Substitutions in a minibinder against a Phd/YefM family antitoxin

The target was a type II toxin-antitoxin system Phd/YefM family antitoxin from an unclassified Nocardiopsis.

Target sequence: MSISANEARANLYPLIKKVQEDHDVIHITSRQHGNAVLMSEEDWNGWMETVYLLRSPANASRLLEAIARDQDGGEEVDVALEDLSGMAEDR

Starting minibinder sequence: SVERLARNFEFMEKFFSKLVASGKADAAEEKVLKLVKRAVSVLRKHIEEAEAEGISPDNRPMPAEQRAELAEVLAELGKPENLEVLENAPAS

All structures and binding outcomes described here were predicted by computation, and none was measured in an experiment.

The L83I mutant matched the starting design in predicted affinity. In the binder's helix 4, leucine and isoleucine both rested against target Leu54 and Arg55, suggesting that either branching pattern fitted. The starting design remained the incumbent, the best design so far and the basis for the next mutant.

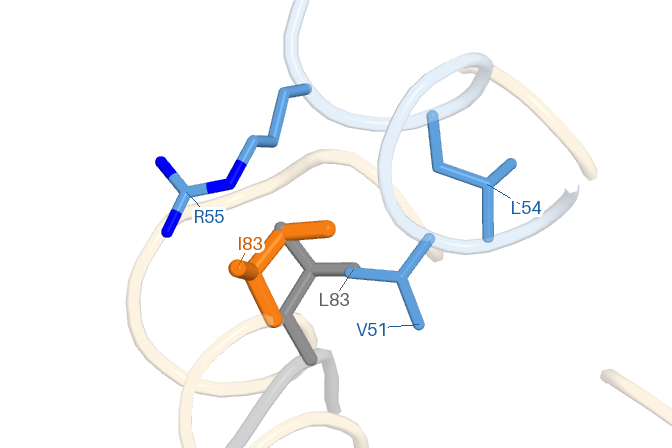
L83I beside target Val51, Leu54 and Arg55, with the old side chain in gray, the new one in orange and target residues in blue. Each close-up shows one of several predicted models, with close polar atoms joined by dashes; the text goes by what most predictions agree on, which may be fewer bonds.

With F11V, predicted affinity rose relative to the incumbent. Phe11, in helix 1, had spread across target His23, Val25, Met39, Asp43 and Trp47, whereas valine touched only Asp43 and Trp47. Binder Val2 now reached target Ile67, Arg7 met target His23, and the Phe15 backbone hydrogen-bonded to target His27, although Lys14 lost its salt bridge to target Asp24. The smaller side chain may have let the helix settle more closely. F11V was carried forward.

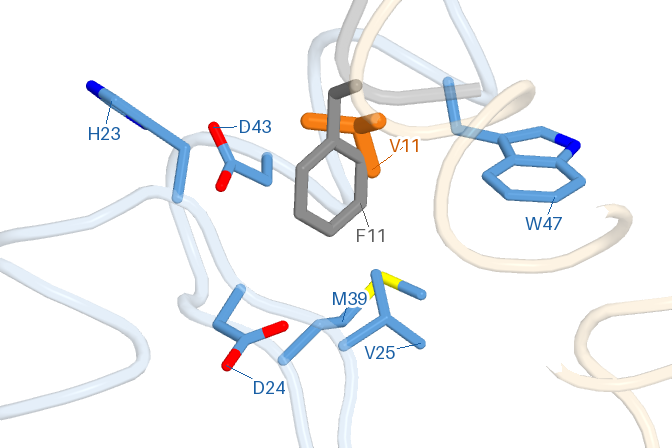
F11V with target His23, Val25, Met39, Asp43 and Trp47.

Once R7D, M12F and R67L were introduced, the modelled interaction weakened. Asp7 gave up arginine's contact with target His23 and put a negative charge near target Glu42 and Asp43. Phe12 still lay against target Trp47 and Thr50, and Leu67, in helix 3, touched target Leu64 as well as Ala68. Charge repulsion was a possible cause, but the substitutions were not separated. None was kept.

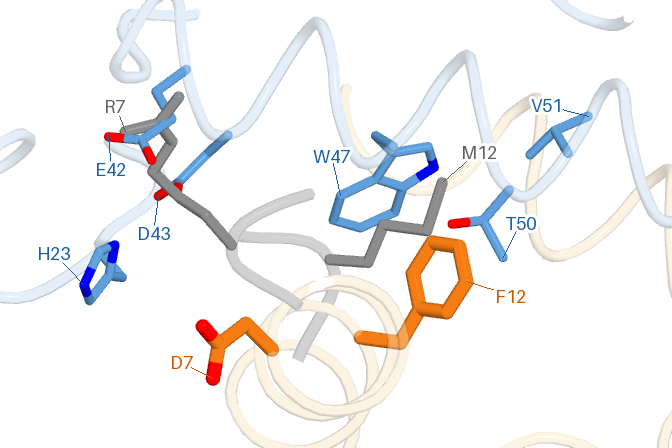
M12F and R7D with target His23, Glu42, Asp43, Trp47 and Thr50.

For the R7Y mutant, predicted binding deteriorated. Tyrosine stayed against target His23 and added a hydrogen bond to it, while binder Arg67 gained contact with target Leu64 and binder Met62 left target Ala68. These contacts did not readily explain the loss, and Arg7 stayed.

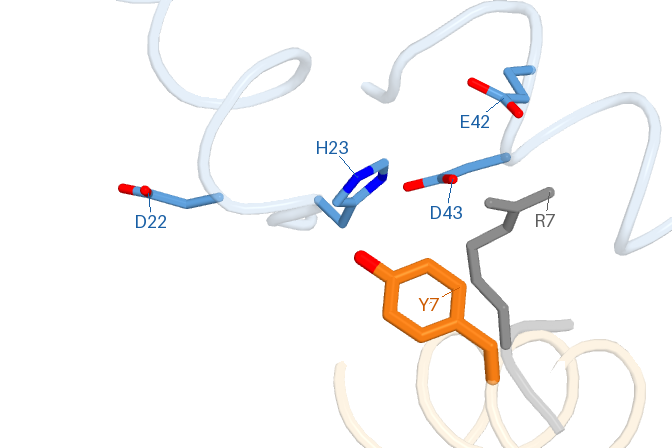
R7Y with target Asp22, His23, Glu42 and Asp43.

For F15H, S22M and L74F together, the computed verdict was favorable. In helix 1, His15 lost phenylalanine's contact with target Val37 but added a side-chain hydrogen bond to target His27. Met22 reached target Ser2 and His27, where serine had found no lasting partner. In helix 3, Phe74 covered target Leu63 in addition to Leu54 and Leu64, plausibly filling this hydrophobic patch more fully. The triple mutant became the incumbent.

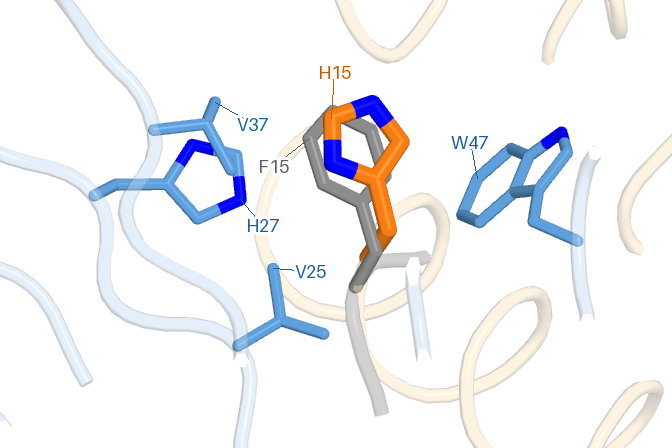
F15H with target Val25, His27, Val37 and Trp47.

The mutant carrying L5M, K18Y and E87Q came out about level in predicted affinity. Met5 kept leucine's partners, target Leu63 and Ile67. Tyr18 gained target Ser2 but lost lysine's salt bridge to Asp24 and hydrogen bond to the Val25 backbone. Binder Leu19 and Met22 came away from the target, and Gln87 could not keep the salt bridge to target Arg55. Binder Lys14 paired with target Asp24, perhaps compensating in part. The incumbent stood.

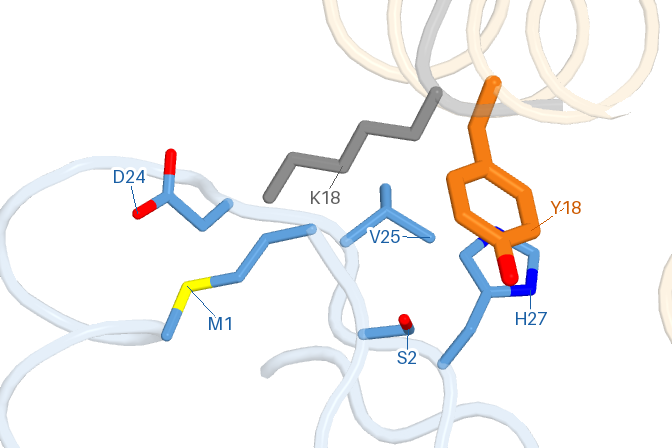
K18Y with target Met1, Ser2, Asp24, Val25 and His27.

With N59H, predicted affinity was neither appreciably raised nor lowered. This binder loop position only grazed the target, at Arg69 as asparagine and at Gly74 as histidine, so it probably contributed little either way. Asn59 was retained.

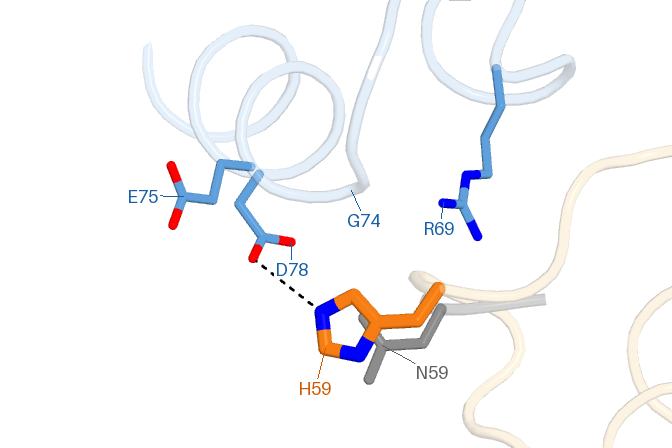
N59H with target Arg69, Gly74, Glu75 and Asp78.

Once the reversion H15F was made, the modelled interaction persisted much as before. Phenylalanine recovered target Val37 and gave up the side-chain hydrogen bond to target His27, apparently an even trade. This pointed to S22M, L74F or both as the source of the earlier gain. His15 remained in the incumbent.

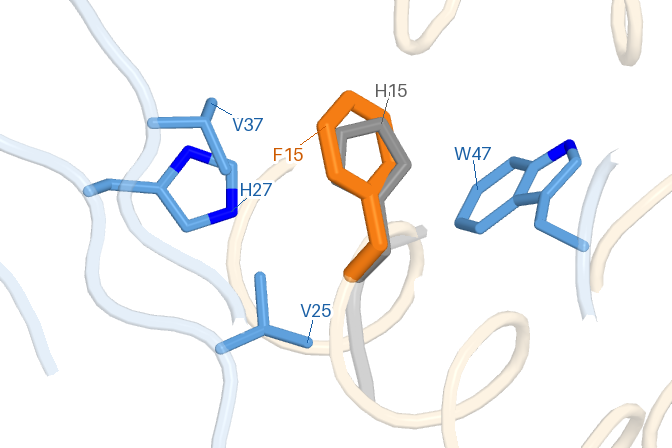
H15F with target Val25, His27, Val37 and Trp47.

For the M12Q mutant, binding was predicted to worsen. Methionine had lain against target Trp47 and Thr50, but glutamine held only Trp47, and binder Asn8 lost its hydrogen bond to Thr50. A polar amide seemed a poor replacement for the flexible, nonpolar methionine, which was kept.

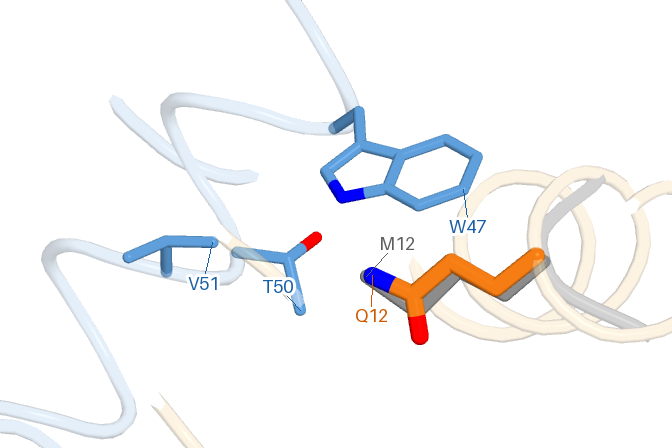
M12Q with target Trp47, Thr50 and Val51.

On A71G, the computed verdict was favorable. Alanine and glycine alike only brushed target Leu64 from helix 3, and the differences lay elsewhere. Binder Met62 formed a backbone-to-backbone hydrogen bond with target Ala68 while leaving Ile67, Arg67 settled against target Leu64, and Arg4 lost its salt bridge to target Glu49. Removing the methyl group may have let helix 3 and the preceding loop adjust. A71G joined the incumbent.

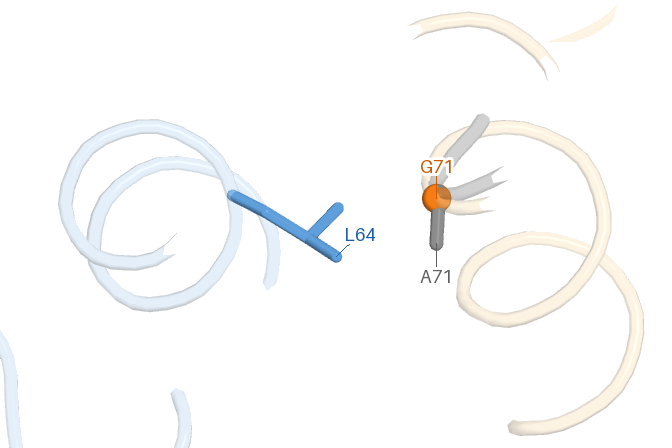
A71G beside target Leu64.

The mutant combining V11R, E87M and A91F showed a large loss of predicted affinity. Arg11 formed a salt bridge with target Asp43 and a hydrogen bond with His23. In helix 4, Met87 exchanged the salt bridge to target Arg55 for contact with Val51, and Phe91 newly reached target Val37 and Trp44. However, the binder shifted on the target, and its Val2 and Leu5 left target Ile67. Added bulk may have forced the move, though no single substitution could be blamed. All were discarded.

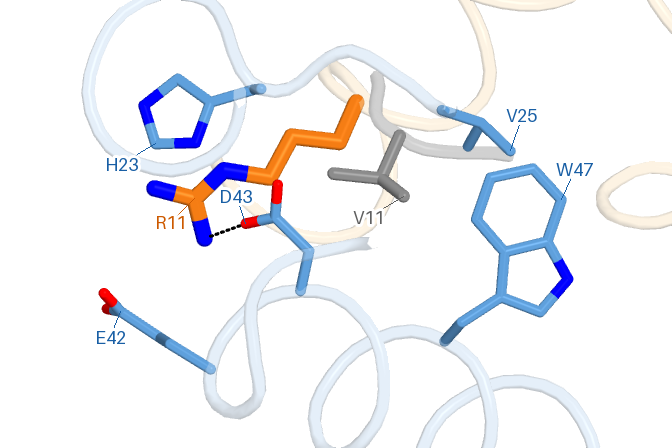
V11R with target His23, Val25, Glu42, Asp43 and Trp47.

With G78M, expected affinity stayed close to the incumbent's. Glycine in helix 3 had scarcely met target Leu54, while methionine lay across Leu54, Pro57 and Ala60. The added nonpolar contact brought no evident benefit, for reasons the structure left unclear, and Gly78 stayed.

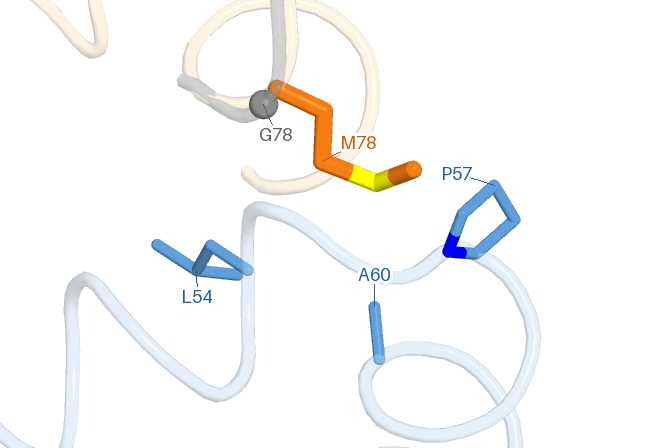
G78M with target Leu54, Pro57 and Ala60.

Once M12V was introduced, the predicted interaction weakened. Like glutamine, valine touched target Trp47 but missed Thr50. Binder Asn8 also lost its hydrogen bond to the target Gly46 backbone, and binder Val2 and Leu5 left target Ile67. Hydrophobicity alone appeared insufficient without methionine's reach and shape. Met12 was retained.

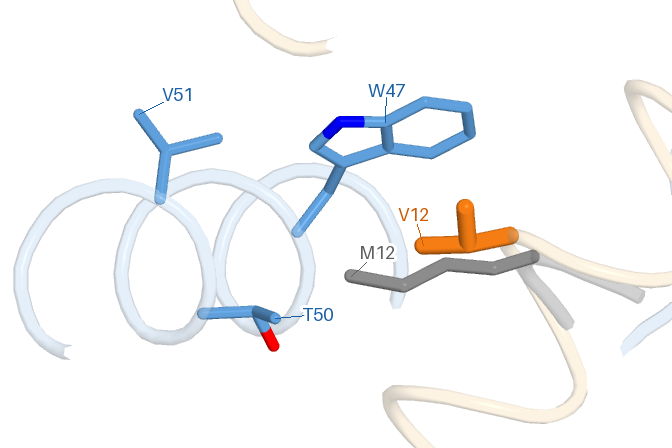
M12V with target Trp47, Thr50 and Val51.

For the R7Q mutant, predicted binding was essentially unchanged. Glutamine still leaned on target His23, though without the hydrogen bond that arginine made in this incumbent. Neither that bond nor the positive charge seemed essential. The substitution was not adopted.

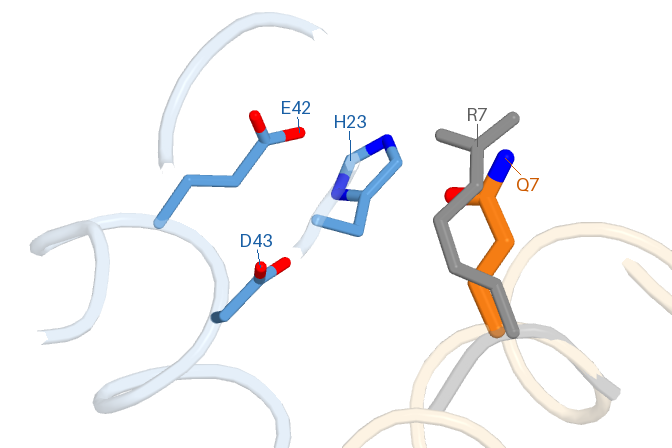
R7Q with target His23, Glu42 and Asp43.

For L5M alone, the computed verdict was unfavorable. Methionine touched target Leu63 and Ile67 as leucine had, but binder Phe74 lost target Leu63 and binder Arg67 lost target Leu64. The longer chain may have disturbed helix 3. Any such cost had been hidden or absent in the earlier triple mutant, which had other substitutions and still carried Ala71. Leu5 stayed.

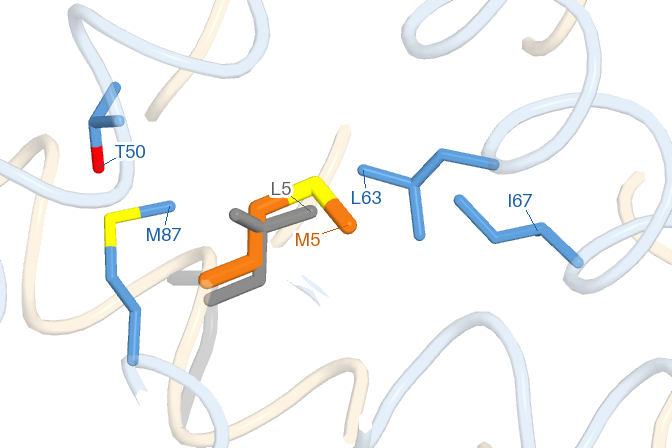
L5M with target Thr50, Leu63, Ile67 and Met87.

The mutant with M12F, H15V and L19S gave a steep drop in predicted affinity. Phe12 held target Trp47 but not Thr50, while Val15 and Ser19 both lost target His27. Binder Phe16 also left target Trp47, and Lys18 lost its salt bridge to target Asp24. Helix 1 seemed to loosen along much of its face, although each substitution's share was unknown. The incumbent was unchanged.

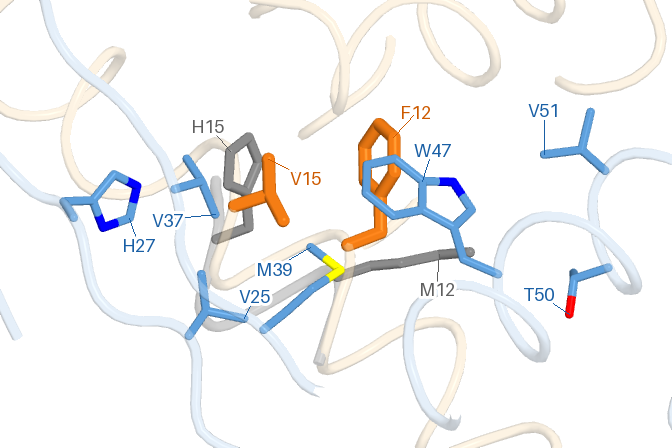
H15V and M12F with target Val25, His27, Val37, Trp47 and Thr50.

With R4N, V11Y and H15M, predicted affinity fell far below the incumbent's. Asn4 lost target Met87, Met15 lost target His27, and Tyr11 extended to target His23 and Met39, much as the original phenylalanine had. The binder changed its seating, and its Val2 and Leu5 again left target Ile67. This fitted a preference for a small residue at position 11, without isolating it. The mutant was set aside.

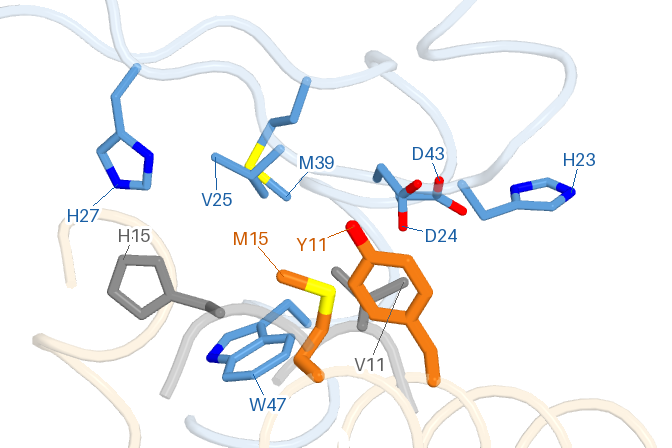
V11Y and H15M with target His23, Val25, His27, Met39, Asp43 and Trp47.

The best design overall carried F11V, F15H, S22M, A71G and L74F. It was predicted to bind far better than the starting design, and its interface was modelled with confidence.

Final sequence: SVERLARNFEVMEKHFSKLVAMGKADAAEEKVLKLVKRAVSVLRKHIEEAEAEGISPDNRPMPAEQRAELGEVFAELGKPENLEVLENAPAS

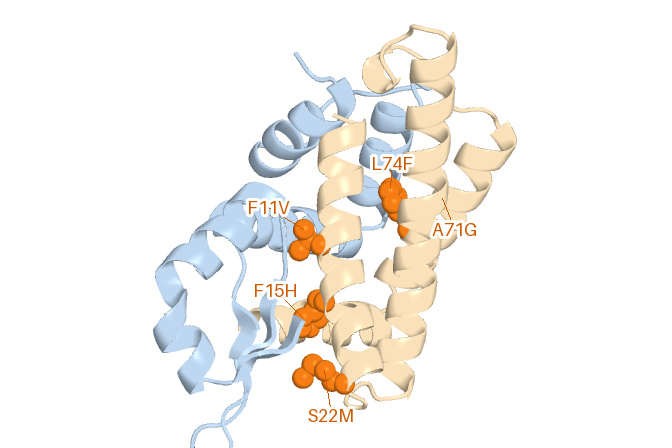
The final complex, with the target in pale blue, the binder in pale orange and side chains that differ from the start as orange spheres.

The predictions favored a binder whose helix 1 fitted closely around target Trp47 and along the strand bearing Val25 and His27. That meant a compact valine at binder position 11, and methionine at 12 to span target Trp47 and Thr50. Histidine or phenylalanine served at 15, where either ring reached target His27 alongside binder Leu19 and Met22. Binder Asn8 and Lys18 supplied polar links to target Thr50 and Asp24, respectively. Against the target's hydrophobic Leu54, Leu63, Leu64 and Ile67, the favored design placed Leu5 and Phe74, with glycine nearby at 71, although Phe74 was never assessed apart from Met22. Helix 4 completed the interface, with leucine or isoleucine at 83 and with Glu87 pairing with target Arg55. Position 7 accepted arginine or glutamine.

The predictions disfavored phenylalanine at 11, glutamine or valine at 12, tyrosine at 7 and, on its own, methionine at 5. Other bulky residues at 11, aspartate at 7, phenylalanine at 12 and loss of the ring at 15 also fared poorly, but were seen only in combinations. Extra contacts at the margins did not by themselves improve predicted binding, and preserving the fit of helix 1 appeared to matter more.